Substitutions in a minibinder against a pyridoxamine 5'-phosphate oxidase family protein

Our target was a pyridoxamine 5'-phosphate oxidase family protein from Actinomycetota.

Target sequence: MSIAVELSDLPDTLAPYPWGYLVTVGPDLRAHVLAVPTRFLGGTFLFEAGRSTRANAAARPEVTLVFPPIEPHGYSLLVDGSAVVHDAHIEVRPSTAVLHRPAITASE

Starting binder sequence: SMRRYEFAVEAPESPELVMEDLREVFGERGIDVDVEETPDGVRLVAVLPADDRGRRQLYAGIAEALRRTRERLSQ

Here is the predicted structure of the unmutated complex.
């Protein structure tokens, strides 16, 4: 189940998510995941990132952030965006955001 | 249509816990996954829809598994 989130609502929507995972795609189209603290300011995310993550994001700037819920069975926040790579960090400008809760069958 | 996704997950401290949590989370969600240890973490393979639904299921499941591992390690 996915619920669209307006980008103007992201600051409030991010509040319960202290930690997230930056997904980048490397050579051979294999994805790489970096755990990052949530930092969203001035309409962008900012992360410190190592060489591999920066190389992936420079070559394929379409990236995804996934913020898992703190509580079990809660909503994950998935943010797709475009990366800009700097010397030691990455900025991500969001383009779309959704709240996603997977189907876990308790009622079947 | 379905697509085979292959995903490298960094797990420098605890690849065994990450594999456990990946299997548990995706199992709860009815998604078959193949996981194996690698030198710098874990490799995950899943067959999921080729569109945004499959990608969202994959990413959400990985993030939840890593969240569970991180919480266990912090205790």
């Amino acid at each position: 189940m996915s619920i669209a989130v307006e980008l103007s609502d992201l600051p409030d929507t991010l509040a319960p998510y202290p930690w997230g995972y930056l997904v980048t795609v490397g050579p051979d189209l294999r994805a790489h995941v970096l755990a990052v603290p949530t930092r969203f300011l001035g309409g962008t995310f900012l992360f410190e990132a190592g060489r591999s993550t920066r190389a992936n994001a420079a070559a394929r700037p379409e990236v995804t952030l996934v913020f898992p819920p703190i509580e079990p069975h809660g909503y994950s926040l998935l943010v797709d965006g475009s990366a800009v790579v700097h010397d030691a960090h990455i900025e991500v400008r969001p383009s779309t955001a959704v709240l996603h809760r997977p189907a876990i069958t308790a009622s079947e | 249509s379905m697509r085979r996704y292959e995903f490298a997950v960094e797990a420098p401290e605890s690849p065994e816990l990450v594999m456990e949590d990946l299997r548990e989370v995706f199992g709860e969600r009815g998604i078959d996954v193949d996981v194996e240890e690698t030198p710098d973490g874990v490799r995950l393979v899943a067959v999921l829809p080729a569109d945004d639904r499959g990608r969202r299921q994959l990413y959400a499941g990985i993030a939840e598994a890593l969240r569970r591992t991180r919480e266990r390690l912090s205790q």

Every structure and binding effect described here was computed rather than measured.

We began with p.Leu66Val, in the binder's second helix, which was strongly disfavored by the calculation. Leu66 had rested against the target's Tyr21, and with valine the binder could not be placed reliably. Valine is shorter and branches next to the backbone, so it may have both fallen short of the aromatic ring and suited the helix less well.

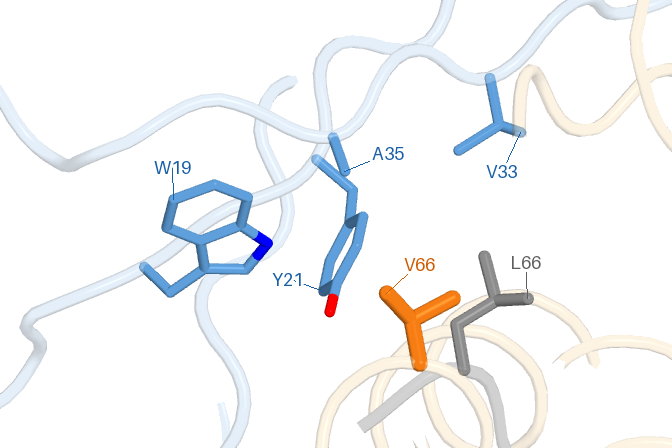
The p.Leu66Val site, with the old side chain in gray, the new one in orange, and target Trp19, Tyr21, Val33 and Ala35 in blue. These views use one predicted model apiece and draw its polar contacts as dashes; the text goes by what most predictions agree on, which may be fewer bonds.

In the same helix, p.Tyr59Asp was predicted to be severely damaging. The binder's tyrosine had covered Val23, Thr64 and Val66 on the target's strands, whereas the variant gave no trustworthy complex. A small, charged carboxylate was probably a poor replacement for a broad ring on this largely nonpolar surface. The starting design stayed in place.

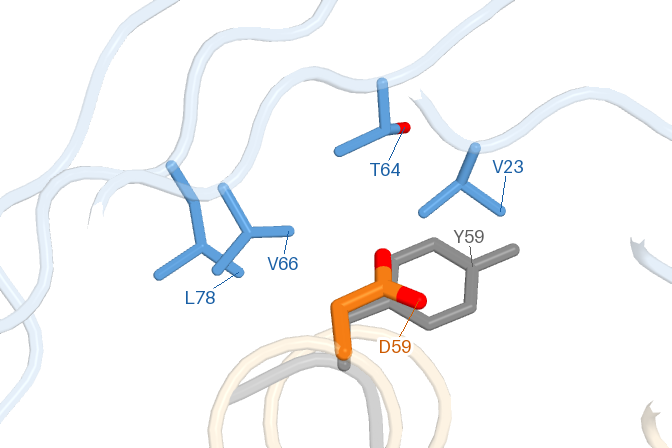
The p.Tyr59Asp variant laid onto the earlier pose, beside target Val23, Thr64, Val66 and Leu78.

On the binder's first strand, p.Glu6Asp was predicted to be beneficial, giving us a new best design so far. Glutamate had formed a salt bridge with the target's Arg30. Aspartate kept it, settled against that arginine, and made a backbone hydrogen bond to the target's Ala31. One methylene shorter, it perhaps held the same charge in a more comfortable position for the two strands to meet.

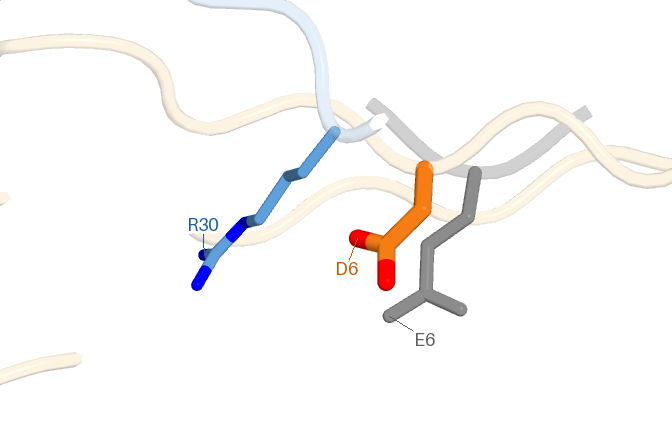
The p.Glu6Asp substitution beside target Arg30.

The calculation disfavored the next design, p.Arg70Ile in the second helix. The long arginine had lain against the target's Trp19, while isoleucine touched the target's Tyr21 instead. Binder Leu66 gained a contact with target Val33, but binder Asp6 lost its interactions with target Arg30 and Ala31. That suggested a shift of the binder, with new packing bought at the expense of the strand.

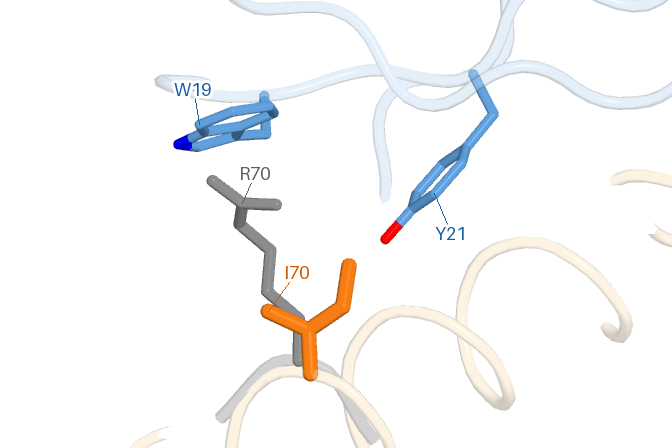
The p.Arg70Ile substitution with target Trp19 and Tyr21.

Nearer the start of that helix, p.Gln57Asp was predicted to be highly advantageous. Glutamine had only grazed the target's His100. Aspartate hydrogen-bonded to it and also leaned on the target's Pro102. A carboxylate is a good acceptor for a histidine NH, and the shorter side chain seemed to fit the space. The best design so far now carried both Asp6 and Asp57.

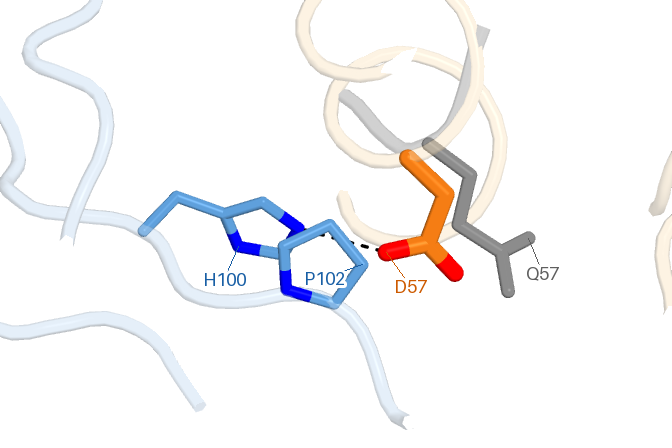
The p.Gln57Asp substitution beside target His100 and Pro102.

Then came p.Asp6Trp/p.Asp57Leu/p.Leu66Trp, a combination predicted to be strongly deleterious. The original binder residues had engaged the target around Arg30, His100 and Tyr21, respectively, and the variant had no dependable binding arrangement. Losing two carboxylates while introducing two bulky rings plausibly disturbed several parts of the interface, but we could not assign the loss to any one substitution.

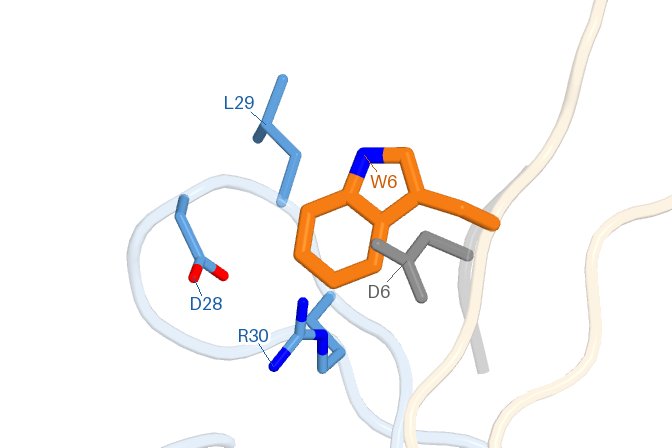
The p.Asp6Trp substitution, with the variant laid onto the earlier pose, near target Asp28, Leu29 and Arg30.

Back on the first strand, p.Ala8Ile was disfavored by the calculation. Like alanine, isoleucine touched the target's Arg30 and His32 and shared a backbone hydrogen bond with its Ala31. It also added a backbone bond to target Val33. Isoleucine generally suits a strand, and these contacts did not explain the result. Ala8 stayed.

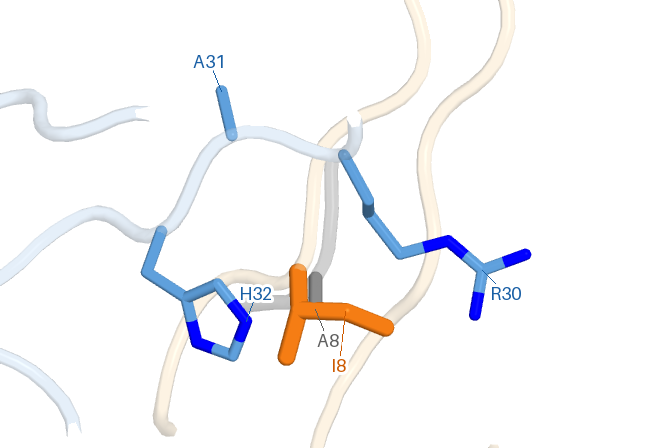
The p.Ala8Ile substitution with target Arg30, Ala31 and His32.

In a binder loop, p.Asp40Glu was predicted to be neutral. Neither residue made lasting contact with the target, so lengthening the side chain while keeping its charge presumably changed little. The substitution was not carried forward at this step.

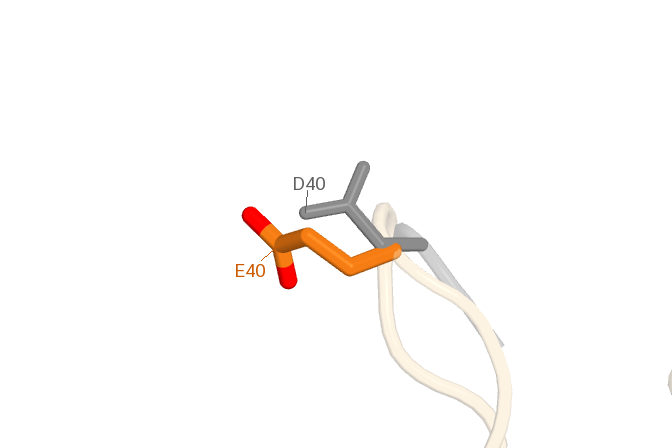
The p.Asp40Glu substitution, with no target residue close enough to draw.

For p.Glu64Leu, in the second helix, the predicted effect was deleterious. Glutamate had only brushed the target's loop residues Pro68 and Pro69, and leucine brushed Pro68 alone. Such faint contacts explained little, although a hydrophobic side chain with almost nothing to bury itself against may have been a poor exchange for a well-solvated acid.

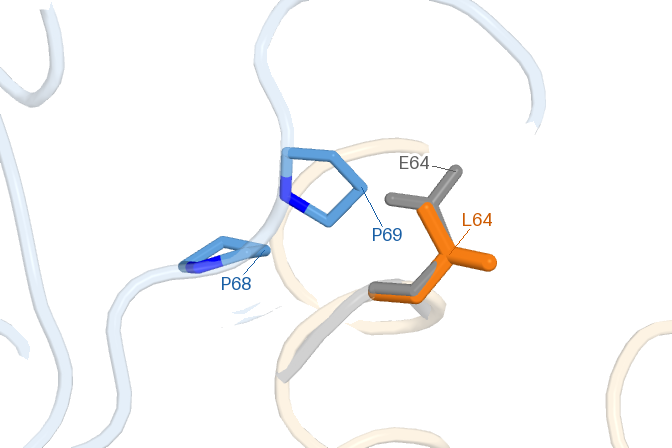
The p.Glu64Leu substitution near target Pro68 and Pro69.

The design carrying p.Asp57Phe was strongly disfavored by the calculation. Phenylalanine kept contact with the target's Pro102 and reached its Ile104, but gave up the hydrogen bond to His100. Binder Asp6 also stopped packing against target Arg30. Together with the earlier glutamine, this suggested that position 57 needed a well-placed polar partner for the histidine more than extra hydrophobic surface.

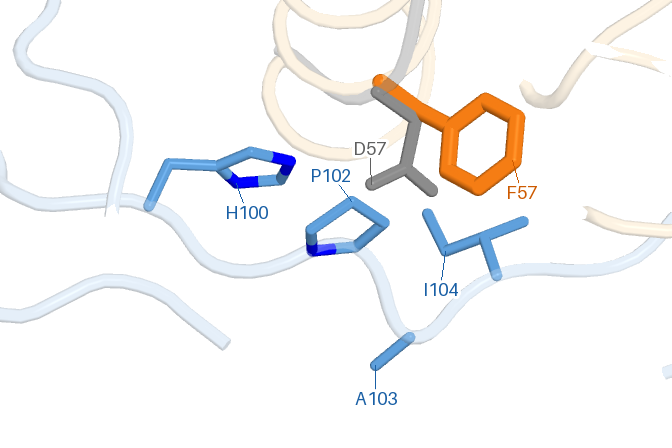
The p.Asp57Phe substitution with target His100, Pro102, Ala103 and Ile104.

Two residues along, p.Tyr59Thr was predicted to be highly damaging. Where tyrosine had spread over the target's Val23, Thr64 and Val66, threonine made only glancing contact with its Val66 and Leu78. Binder Phe7 lost its contact with target Val23 as well. Since uncharged threonine and charged aspartate both fared badly here, the missing ring was the likely common cause.

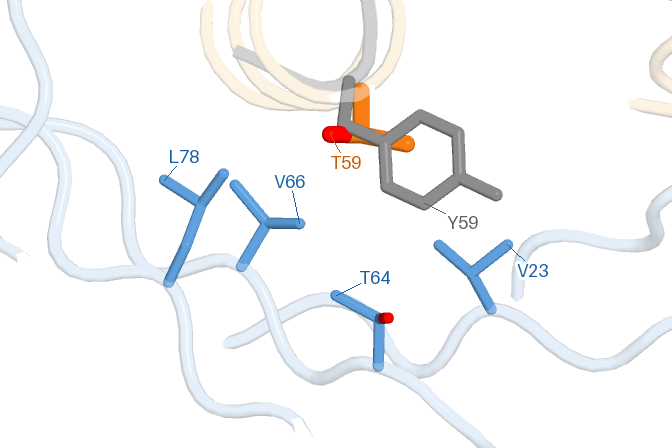
The p.Tyr59Thr substitution facing target Val23, Thr64, Val66 and Leu78.

We returned to the first strand with p.Asp6Ser, which the calculation strongly disfavored. The salt bridge and packing with target Arg30 disappeared, along with the backbone bond to target Ala31, and serine merely skimmed the neighboring Leu29. Farther away, binder Arg67 lost its hydrogen bond to the backbone of target Pro69. A small hydroxyl apparently could not stand in for the charge.

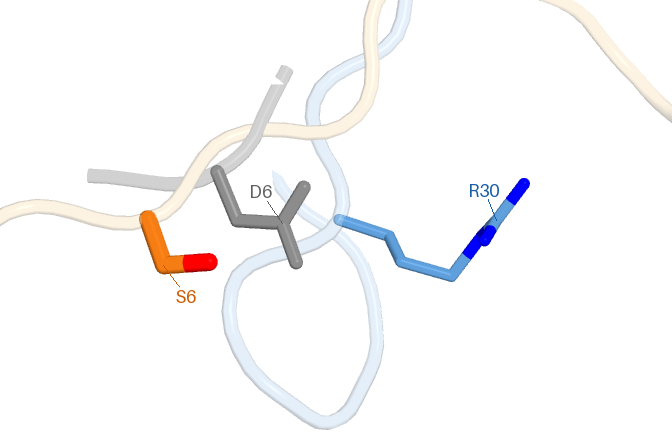
The p.Asp6Ser substitution beside target Arg30.

At the same position, p.Asp6Val was predicted to be severely deleterious. Valine preserved both the packing against target Arg30 and the backbone bond to target Ala31, but could form no salt bridge, and binder Ala8 lost its own contact with the arginine. With so much else retained, this comparison pointed more directly to the value of the negative charge.

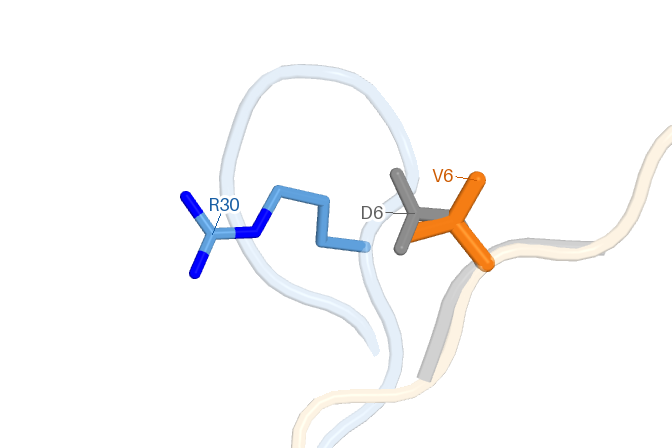
The p.Asp6Val substitution beside target Arg30.

The combination p.Asp6Glu/p.Gly30Ala/p.Arg56Ile was predicted to be very damaging. Glu6 made the same kinds of contact as aspartate this time, and binder position 30, in a loop, had no steady contact before or after. In the second helix, Arg56 had hydrogen-bonded to the target's Ser2 and stretched across its Leu78, Val98 and His100; isoleucine retained only Leu78 and His100. Binder Phe7 and Ala8 also lost contact with target Val33 and Arg30, respectively. The shorter reach at position 56 may have contributed, though this design did not isolate it.

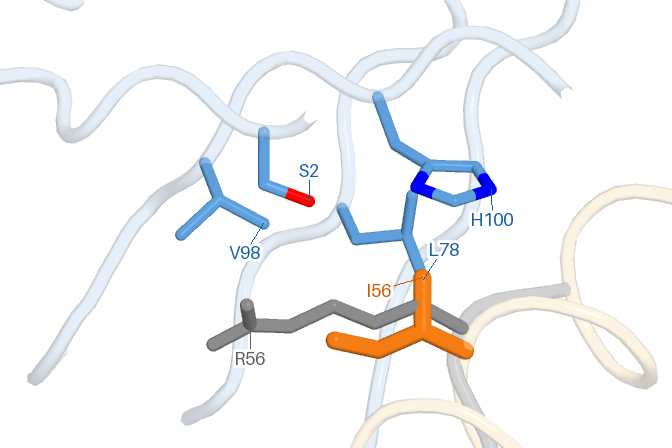
The p.Arg56Ile substitution with target Ser2, Leu78, Val98 and His100.

A single substitution there, p.Arg56Asp, was disfavored by the calculation. Like isoleucine, aspartate kept the target's Leu78 and His100 but lost its Ser2 and Val98, and here binder Phe7 slipped off target Val23. Two chemically different replacements had lost the same partners, which suggested that arginine's length and hydrogen-bonding tip were useful. The best design so far still differed from the start only by Asp6 and Asp57.

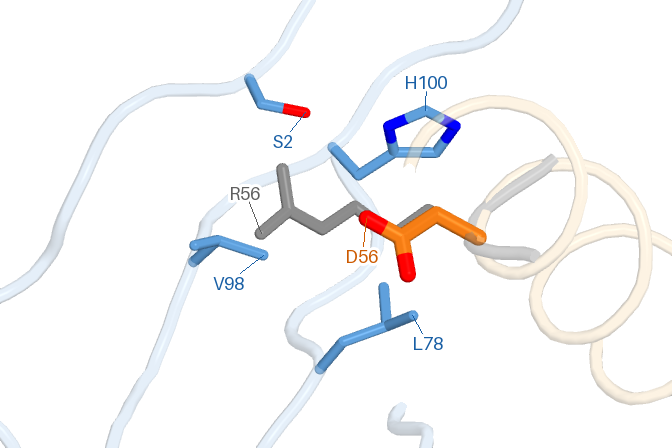
The p.Arg56Asp substitution with target Ser2, Leu78, Val98 and His100.

Then came p.Phe7Val/p.Ala8Ile/p.Asp40Glu, a combination predicted to be advantageous, and all three substitutions were kept. Phe7 had touched the target's Val23, Ala31 and Val33, while valine touched only Ala31. Ile8 again kept alanine's contacts and added a backbone bond to target Val33, and Glu40 now formed a salt bridge with target Arg30. Target Val33 also gained a backbone bond from binder Glu10 and packing from binder Ile62, although binder Arg67 lost its bond to target Pro69.

Taken singly, Ile8 had been predicted to be deleterious and Glu40 neutral. Perhaps the smaller residue at position 7 let the strands pair more closely and made those substitutions useful. Val7 was never tried alone, however, so the credit belonged to the combination.

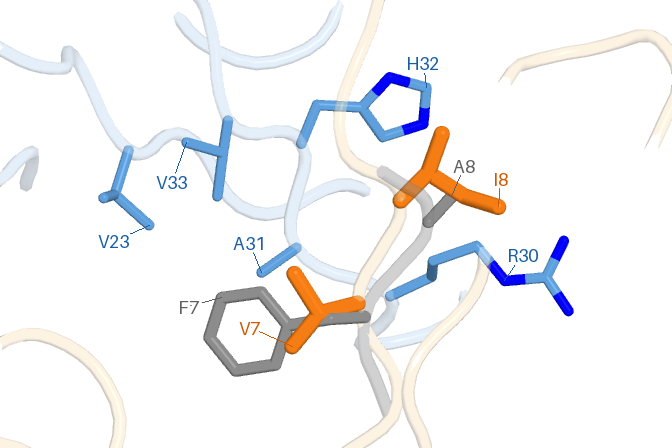
The p.Phe7Val/p.Ala8Ile substitutions with target Val23, Arg30, Ala31, His32 and Val33.

That design was the best overall. Carrying p.Glu6Asp/p.Phe7Val/p.Ala8Ile/p.Asp40Glu/p.Gln57Asp, it was strongly favored over the start by the calculation, and its interface was predicted with confidence.

Final binder sequence: SMRRYDVIVEAPESPELVMEDLREVFGERGIDVDVEETPEGVRLVAVLPADDRGRRDLYAGIAEALRRTRERLSQ

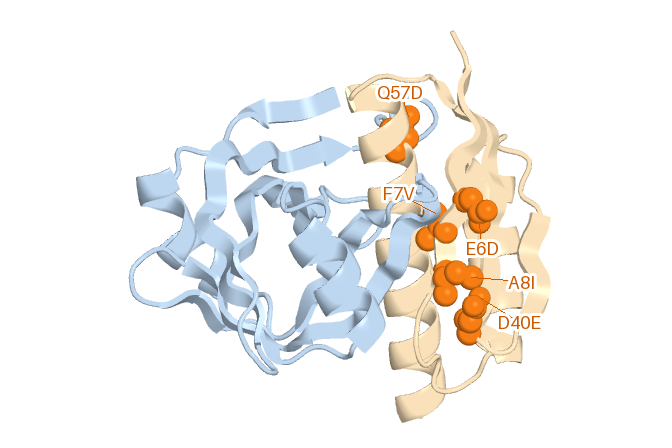
The whole final complex, with the target in pale blue, the binder in pale orange, and side chains that differ from the start as orange spheres.

So what did this target want from a binder? The predictions favored a strand running along target residues 30 to 33, held by backbone hydrogen bonds from binder positions 6, 8 and 10. Position 6 did best as a short acid facing the target's Arg30. Binder Val7, Ile8 and Glu40 were favored as a set.

They also favored a helix offering distinct chemistry to each patch of the target: a long Arg56 reaching target Ser2 and Val98, a compact Asp57 hydrogen-bonding to target His100, and a broad Tyr59 ring over target Val23, Thr64 and Val66. Farther along, they preferred Leu66 against target Tyr21 and Arg70 against target Trp19. Binder Arg55, paired with target Asp80, and binder Ala63, tucked against target Tyr21, Val66 and Pro68, also belonged to the modelled interface but were never varied.

The changes to avoid, by these predictions, were removing the charge at binder position 6, shortening the side chains at 56, 59, 66 or 70, and trading the acids at 57 or 64 for hydrophobic residues.